Student: What is the target?

Tutor: It is the PH domain of actin filament-associated protein 1-like 2 from Xenopus laevis.

Student: The target sequence is: ALETSNYLNVLINSQWKSRYCCIKDGQLHFYQDRNKTKNAAQPVSLIGCDIIPQPTQDHLYSFRILQNGEELATLEAKSSEDMGHWLGLLLLESG

The starting binder, a nanobody, is: QVQLQESGGGLVQAGGSLRLSCAASEHILITNAMGWFRQAPGKEREFVAAILWGDGSTYYADSVKGRFTISRDNAKRTQYLQMSSLKPEDTAVYYCAAGWWFGGRVLEKAWTYWGQGTQVTVSS

Computed backbone of the complex, before any changes:
């Protein structure tokens, strides 16, 4: 089974922070932890977004979510395989 | 900079064989898959084959199953496409690509790195 929720590193105010990220109803939601008791950021609508890998020397498995050229989020997966998992899920939701 | 370099294309008679090679730079290893796409004149680019870095699992388009074999040499960061029983409809520019494979599905937008292409022409 494909997991649609798990921890990812998310770039927030120029700092990488671990967040529990969930795909639900065409949106990517960000929570402080897996208990989902506290939202950590505004959800990102995925419909029509571009999901773009952006590896760097310090963050090999990073990618961006863009809507009409505007960056909505920058995230980092834990491995090449994890990146494939998340890119696949997000691209399918984006249409 | 990530670089992919294809070689091995050419002219071959129907029923013949060719072996394509694609060498990759160190940066390509951040992906989980390498593979091949092809584009015939006037047609959209289509998936041909993929191989995963991790477990070496392979995937093929239905049109080439049983005739083409993808492989790689991890030490040389090179992948190969052995093409056999070639048909005129296999004529195309073949592109080496690298990216992220997901769930047995071909999501072309997840294939970030591309070579310049090598021409394969299969004469009847």
């Amino acid at each position: 089974a494909l997991e649609t929720s798990n921890y990812l590193n998310v770039l927030i105010n120029s700092q990488w922070k671990s967040r529990y990220c969930c795909i639900k109803d065409g949106q990517l939601h960000f929570y402080q932890d897996r208990n989902k008791t506290k939202n950590a950021a505004q959800p990102v609508s995925l419909i029509g977004c571009d999901i773009i890998p952006q590896p760097t020397q310090d963050h090999l498995y990073s990618f961006r979510i863009l809507q009409n050229g505007e960056e909505l989020a920058t995230l980092e997966a834990k491995s090449s395989e994890d990146m494939g998992h998340w890119l696949g899920l997000l691209l399918l939701e984006s249409g | 900079q990530v670089q992919l370099q294809e070689s091995g294309g050419g002219l071959v008679q129907a029923g013949g064989s060719l072996r394509l090679s694609c060498a990759a730079s160190e940066h390509i290893l951040i992906t989980n898959a390498m593979g091949w796409f092809r584009q015939a004149p006037g047609k959209e680019r289509e998936f041909v084959a993929a191989i995963l870095w991790g477990d070496g699992s392979t995937y093929y388009a239905d049109s080439v199953k049983g005739r083409f074999t993808i492989s790689r040499d991890n030490a040389k960061r090179t992948q190969y496409l052995q093409m056999s029983s070639l048909k005129p409809e296999d004529t195309a520019v073949y592109y080496c690509a690298a990216g992220w494979w997901f769930g047995g599905r071909v999501l072309e937008k997840a294939w970030t790195y591309w070579g310049q292409g090598t021409q394969v022409t299969v004469s009847s």

Where does it sit?

Tutor: On the target's helix from Ser80 to Leu92, and on nearby Leu2, Pro53, Pro55 and Leu60. The nanobody reaches them with CDR1 and CDR3. Numbering is sequential along each chain, not an antibody scheme. All structures and binding changes here are computed, and none is confirmed by measurement.

Student: The starting design is the template until a mutant ranks higher. In its CDR3, Phe102 lies against target Leu2, Gly84, His85, Gly88, Leu89 and Leu92, and Leu107 against Gly88. Is phenylalanine 102 to leucine, with leucine 107 to valine, expected to increase affinity?

Tutor: No, a large decrease is expected, and the mutant cannot be placed reliably on the target. Both side chains shrink, which may leave the helix poorly covered.

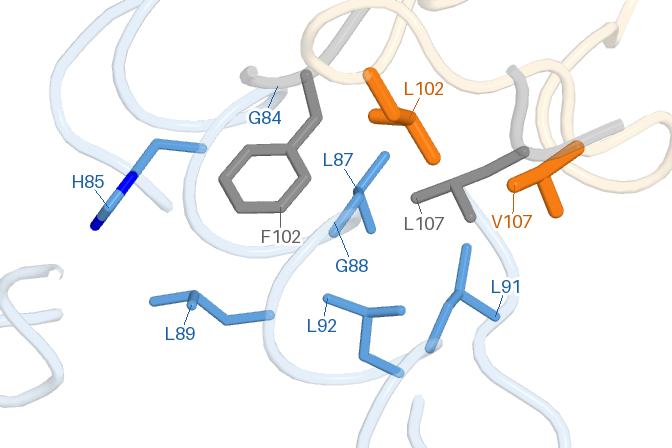
Phenylalanine 102 to leucine and leucine 107 to valine near target His85, Gly88 and Leu92, with old side chains gray, new ones orange and target residues blue. These views use one predicted model apiece and draw its polar contacts as dashes; only those that persist from model to model count as bonds in the text.

Student: Consider isoleucine 30 to lysine with tyrosine 113 to aspartate. Ile30, in CDR1, rests on target Pro55 and Leu60 and makes a backbone hydrogen bond to Ser80; Tyr113, in CDR3, grazes Pro55. Do they raise, lower or preserve binding?

Tutor: They lower predicted binding sharply, leaving no trustworthy pose. Both put charge near a nonpolar patch, but either could be responsible.

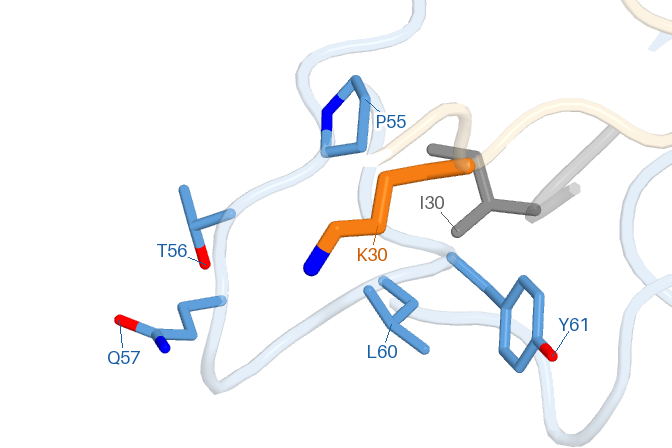
Isoleucine 30 to lysine beside target Pro55, Leu60 and Tyr61.

Student: In CDR3, Ala110 just reaches target Leu91 and Thr112 just reaches Pro53. What do alanine 110 to serine and threonine 112 to glycine do?

Tutor: Nothing notable; predicted binding holds steady and the template stays. Ser110 still brushes Leu91 and Gly112 makes no lasting contact, so there was probably little to lose.

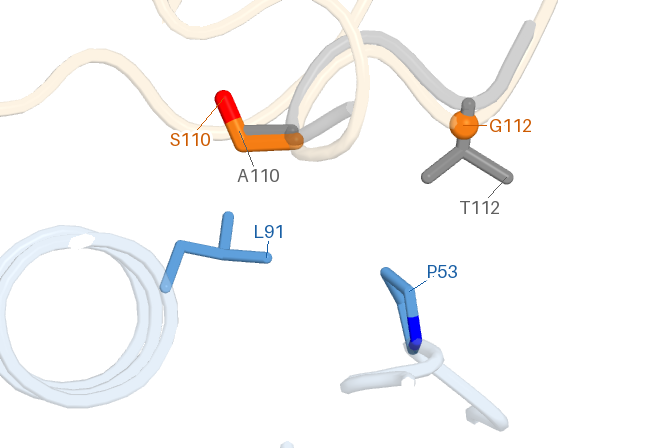
Alanine 110 to serine and threonine 112 to glycine, with target Pro53 and Leu91.

Student: Asn32 in CDR1 meets target Ser80, and Trp100 in CDR3 covers Pro53, Ser80, Met83, Gly84 and Leu87. Does asparagine 32 to tyrosine, with tryptophan 100 to glutamine, make the binder stick better?

Tutor: No, predicted binding is far worse, with no dependable placement. Glutamine lacks the broad ring that suits this largely hydrophobic surface, though tyrosine may also crowd Ser80.

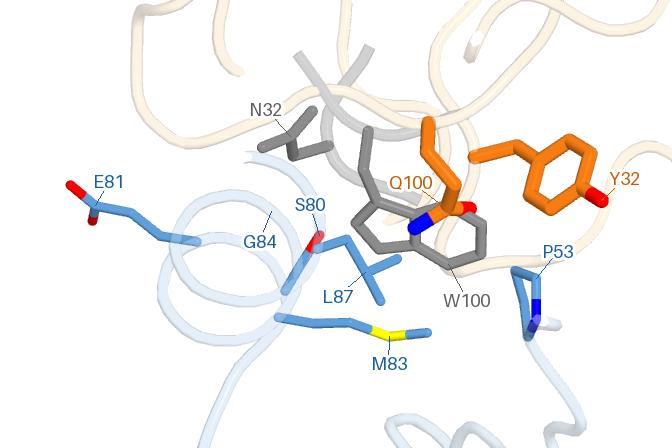
Tryptophan 100 to glutamine and asparagine 32 to tyrosine near target Pro53, Ser80, Met83 and Leu87.

Student: Is asparagine 32 to phenylalanine, with tyrosine 113 to isoleucine, expected to increase affinity? The old residues touch target Ser80 and, faintly, Pro55.

Tutor: No, a large decrease is expected, and the pose is uncertain. A ring may be too bulky at 32, or Tyr113 may support the loop. Both positions have failed before, always with a partner mutation.

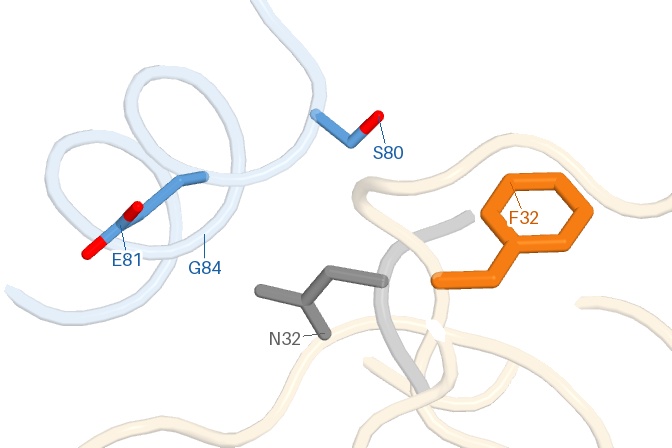
Asparagine 32 to phenylalanine, laid onto the template's pose, near target Ser80, Glu81 and Gly84.

Student: Consider glycine 103 to arginine with alanine 110 to leucine, both in CDR3. Gly103 has no lasting contact, and Ala110 grazes target Leu91. Is binding raised, lowered or preserved?

Tutor: Raised, in the prediction, so this becomes the template. Leu110 settles against target Leu87 and Leu91, while Arg103 makes no stable contact. Trp100 loses Ser80, and Leu107 moves from Gly88 to Leu91 and Leu92. Added hydrophobic packing at 110 is the likely gain, though the mutations are not separated.

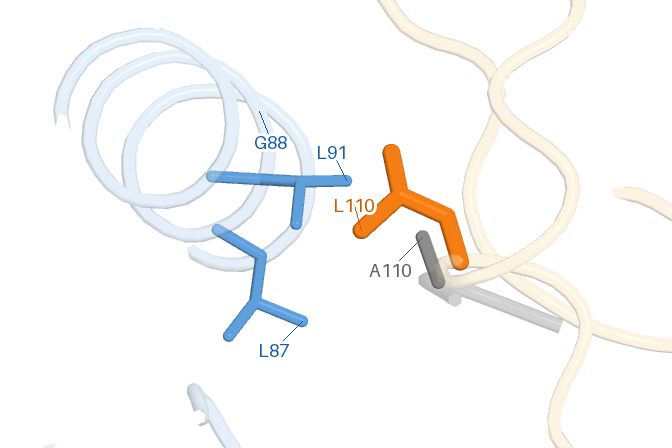
Alanine 110 to leucine beside target Leu87, Gly88 and Leu91.

Student: In CDR1, Leu29 skims target Tyr61 and Ser80, and Ile30 sits on Pro55 and Leu60. What do leucine 29 to aspartate and isoleucine 30 to arginine do?

Tutor: Predicted binding holds steady, so neither is kept. Asp29 has no lasting contact, Arg30 keeps Pro55 but not Leu60, and Leu107 regains Gly88. Arginine's carbon chain may partly stand in for isoleucine. So positive charge at 30 does not by itself explain the lysine mutant.

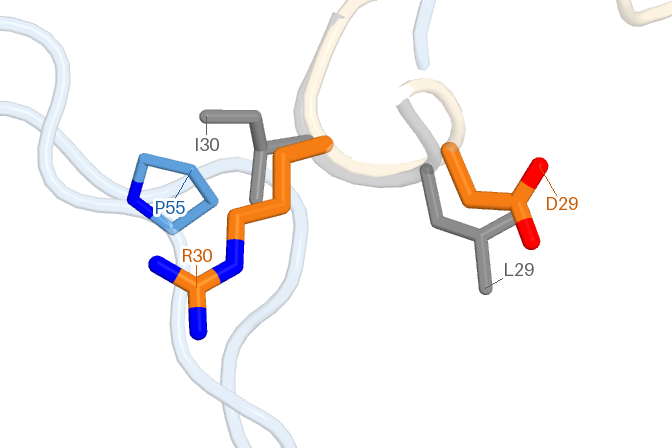
Isoleucine 30 to arginine and leucine 29 to aspartate near target Pro55, with the old binder laid onto the new pose.

Student: Does isoleucine 30 to valine, with phenylalanine 102 to leucine, improve binding? Ile30 touches target Pro55 and Leu60; Phe102 now touches His85, Gly88, Leu89 and Leu92.

Tutor: No, predicted binding is worse. Val30 adds Tyr61 and Met83, and the backbone of binder residues 30 to 32 hydrogen-bonds to Ser80. But Leu102 holds only Gly88, and Leu107 loses Leu91. The losses along the helix seem to outweigh the gains in CDR1.

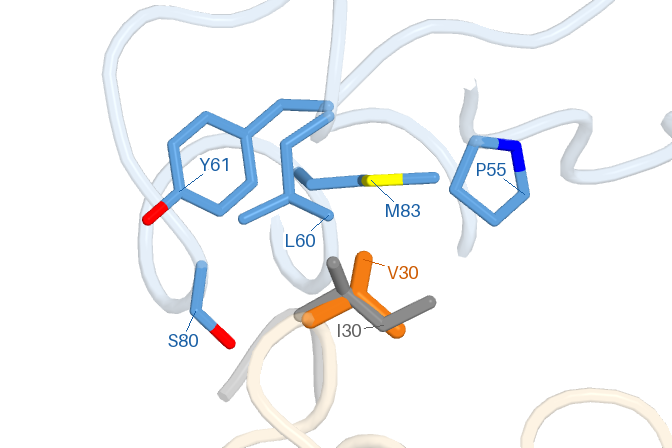
Isoleucine 30 to valine among target Pro55, Leu60, Tyr61, Ser80 and Met83.

Student: Phe102 has that same patch, and Leu107 leans on target Leu91 and Leu92. Is phenylalanine 102 to isoleucine, with leucine 107 to lysine, expected to increase affinity?

Tutor: No, a steep drop is expected, and no convincing complex emerges. Branched isoleucine probably cannot lie flat as a ring does, and lysine brings charge to a leucine surface.

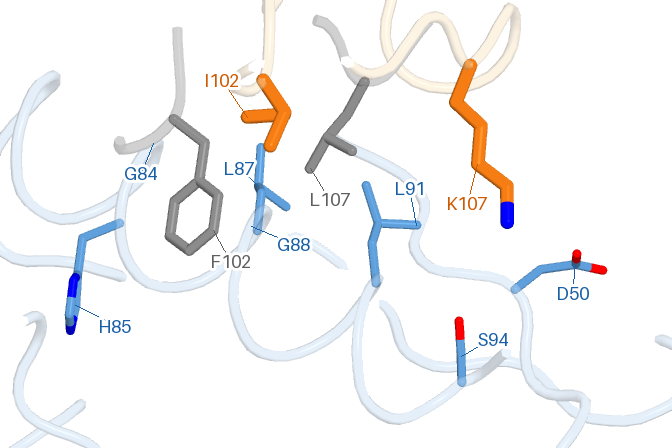
Phenylalanine 102 to isoleucine and leucine 107 to lysine near target His85, Gly88 and Leu91.

Student: Consider isoleucine 30 to methionine with lysine 109 to tryptophan. Ile30 contacts target Pro55 and Leu60, and Lys109, in CDR3, contacts Leu91. Which way does binding go?

Tutor: Far down, by prediction, with no reliable pose. Tryptophan may be too bulky for the place where lysine's slim chain lies, but methionine could share the blame.

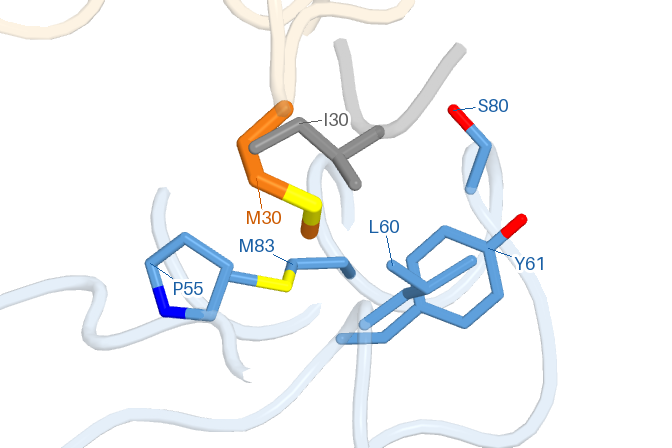
Isoleucine 30 to methionine near target Pro55, Leu60, Tyr61 and Met83.

Student: What do leucine 29 to glycine and threonine 112 to alanine do? Leu29 skims target Tyr61 and Ser80, and Thr112 now has no regular contact.

Tutor: Nothing notable is predicted, and the template stands. Gly29 still skims the same residues, Ala112 stays clear, and Leu107 loses Leu91. Neither original side chain seems to contribute much.

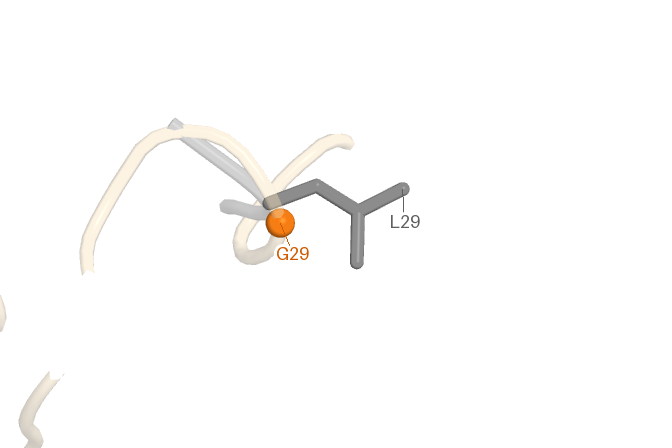
Leucine 29 to glycine, with no target residue close enough to draw.

Student: With Ile30 on target Pro55 and Leu60, and Phe102 on the helix around Gly88, does the binder stick better after isoleucine 30 to leucine and phenylalanine 102 to valine?

Tutor: No, it is predicted to bind far worse, and its position is unresolved. The change at 30 is conservative, so I suspect valine, which is too short to span from His85 to Leu92.

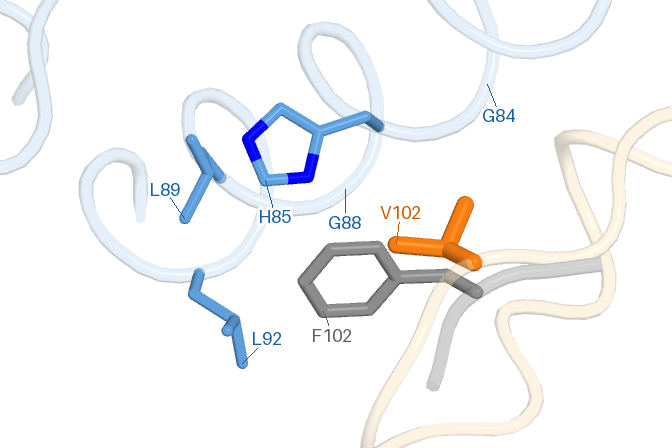
Phenylalanine 102 to valine facing target Gly84, His85, Gly88, Leu89 and Leu92.

Student: In this template Asn32 touches target Ser80 and hydrogen-bonds to Glu81, while Phe102 covers the Gly88 patch. Is asparagine 32 to alanine, with phenylalanine 102 to lysine, expected to increase affinity?

Tutor: No, a large decrease is expected, without a credible pose. Alanine cannot make a side-chain hydrogen bond, and lysine puts a flexible, charged chain where a nonpolar ring lay. Both may hurt.

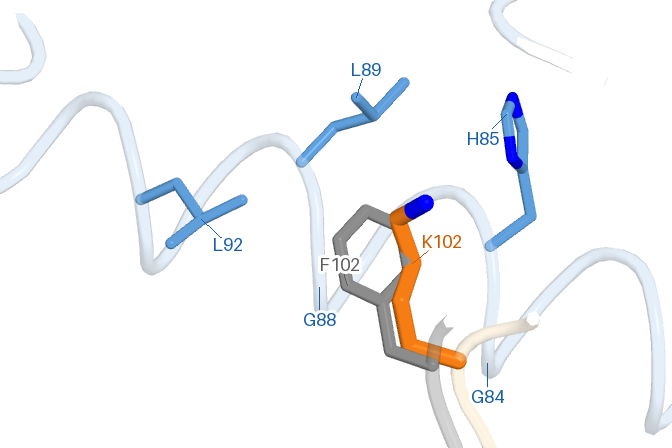
Phenylalanine 102 to lysine facing target His85, Gly88, Leu89 and Leu92.

Student: Consider leucine 29 to isoleucine with phenylalanine 102 to leucine. Leu29 grazes target Tyr61 and Ser80; Phe102 meets His85, Gly88, Leu89 and Leu92. Is binding raised, lowered or preserved?

Tutor: Greatly lowered, in the model. Ile29 is out of contact, and Leu102 keeps only His85 and Gly88. Asn32 stops resting on Ser80 and Leu107 on Leu91, although Ile30 gains a backbone hydrogen bond to Ser80 and Leu110 reaches Gly88. Since position 29 has tolerated harsher changes, the missing ring is the likelier cause.

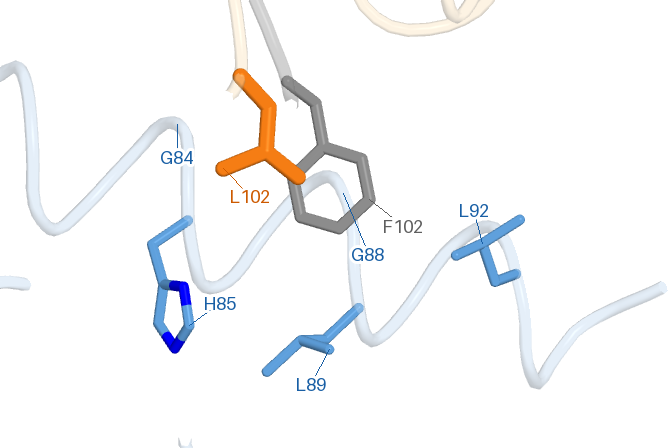
Phenylalanine 102 to leucine facing target His85, Gly88, Leu89 and Leu92.

Student: What do phenylalanine 102 to asparagine and leucine 110 to tyrosine do? Phe102 covers the Gly88 patch, and Leu110 lies on target Leu87 and Leu91.

Tutor: They weaken predicted binding severely, leaving the pose in doubt. Asparagine is small and polar for that patch, and tyrosine may overfill the space at 110.

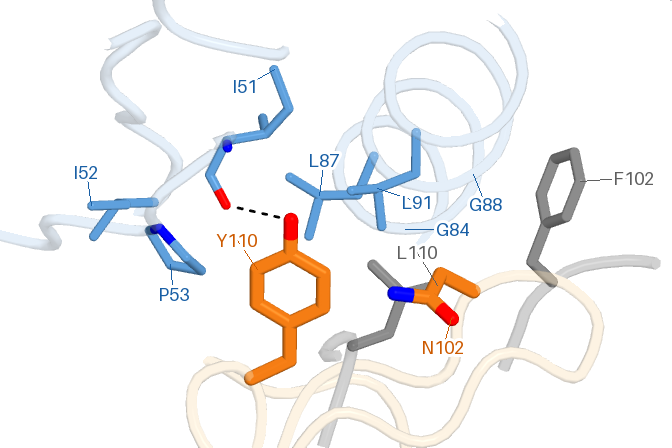
Phenylalanine 102 to asparagine and leucine 110 to tyrosine near target Pro53, Leu87, Gly88 and Leu91.

Student: Arg103 and Trp111, both in CDR3, have no lasting contact with the target. Does arginine 103 to tyrosine, with tryptophan 111 to tyrosine, make the binder stick better?

Tutor: Yes, predicted binding improves, and this becomes the template. Tyr103 brushes target Leu2, and Tyr111 stays out of contact. Trp100 regains Ser80 and Leu107 regains Gly88. The loop may be seated better, but the contacts explain little, and neither mutation can take sole credit.

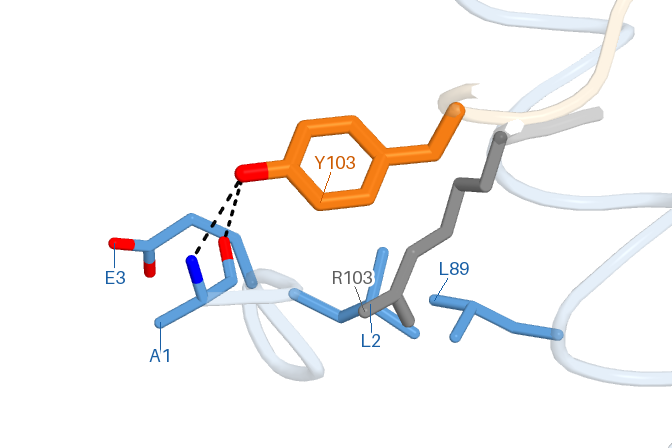
Arginine 103 to tyrosine near target Ala1, Leu2, Glu3 and Leu89.

Student: Phe102 now touches target Leu2 as well as His85, Gly88, Leu89 and Leu92, and Leu110 touches Leu87 and Gly88. Is phenylalanine 102 to tyrosine, with leucine 110 to threonine, expected to increase affinity?

Tutor: No, a large decrease is expected. Tyr102 keeps the helix but loses Leu2, and Thr110 holds only Leu87. Ile30 loses Leu60, while binder Arg105 picks up Leu92. The added hydroxyl may fit poorly, or threonine may offer too little hydrophobic surface.

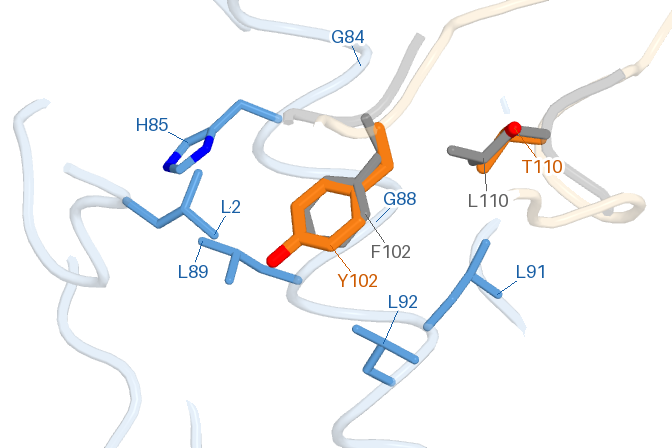
Phenylalanine 102 to tyrosine and leucine 110 to threonine near target Leu2, His85, Gly88, Leu91 and Leu92.

Student: Consider phenylalanine 102 to leucine with tyrosine 103 to valine. Phe102 has those same contacts, and Tyr103 brushes target Leu2. Do they raise, lower or preserve binding?

Tutor: They lower it, as modelled. Val103 sits more firmly on Leu2, and Leu102 keeps Leu2, His85 and Gly88. But leucine again misses Leu89 and Leu92, which probably accounts for the loss.

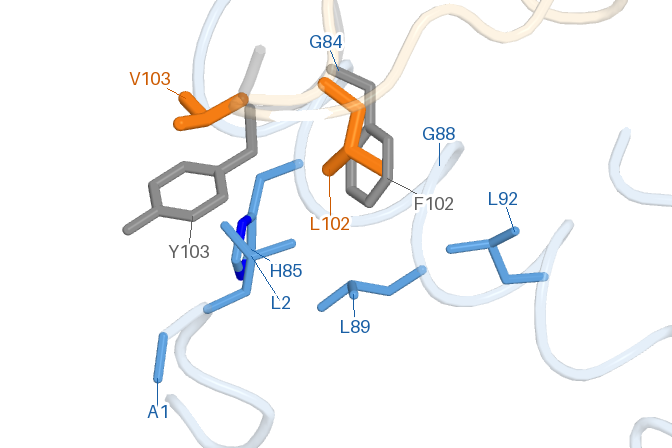
Phenylalanine 102 to leucine and tyrosine 103 to valine near target Leu2, His85, Gly88, Leu89 and Leu92.

Student: Ile30 rests on target Pro55 and Leu60, and Leu107 on Gly88 and Leu92. What do isoleucine 30 to methionine and leucine 107 to serine do?

Tutor: They weaken predicted binding. Met30 keeps both contacts and adds Tyr61, whereas Ser107 falls away from the target. That points to lost hydrophobic packing at 107.

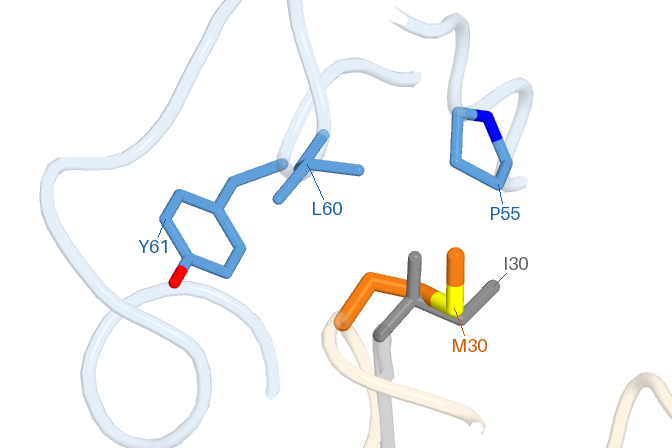
Isoleucine 30 to methionine beside target Pro55, Leu60 and Tyr61.

Student: Which design is best overall?

Tutor: The template carrying glycine 103 to tyrosine, alanine 110 to leucine and tryptophan 111 to tyrosine. Its predicted binding is far better than the starting design's, and its interface is modelled with confidence.

Its sequence is: QVQLQESGGGLVQAGGSLRLSCAASEHILITNAMGWFRQAPGKEREFVAAILWGDGSTYYADSVKGRFTISRDNAKRTQYLQMSSLKPEDTAVYYCAAGWWFYGRVLEKLYTYWGQGTQVTVSS

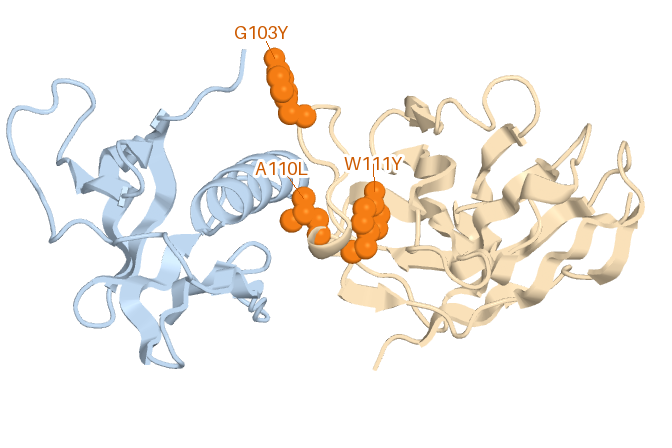
The whole final complex, with the target pale blue, the binder pale orange and side chains that differ from the start as orange spheres.

Student: So what does this target want from a binder?

Tutor: The predictions favor hydrophobic cover along its helix, where Gly84 and Gly88 have no side chains and leave room for flat rings. Binder Trp100 covers the Gly84 region and Phe102 the Gly88 region, out to Leu89 and Leu92. Every mutant replacing Phe102 is predicted to bind worse, though each carries another mutation; the case for Trp100 rests on a single mutant.

Beside the rings, the predictions favor leucines at 107 and 110, with Lys109 lying on target Leu91. In CDR1, they favor Asn32 by target Ser80, and a side chain at 30 with enough nonpolar surface to rest on Pro55. Tyrosines at 103 and 111 are favored as a pair, while 29 and 112 look tolerant.

They argue against smaller or polar residues at 100, 102 and 107, and more tentatively against bulky rings at 32, 109 and 110 or replacing Tyr113. Extra contacts in CDR1 do not appear to make up for uncovering the helix.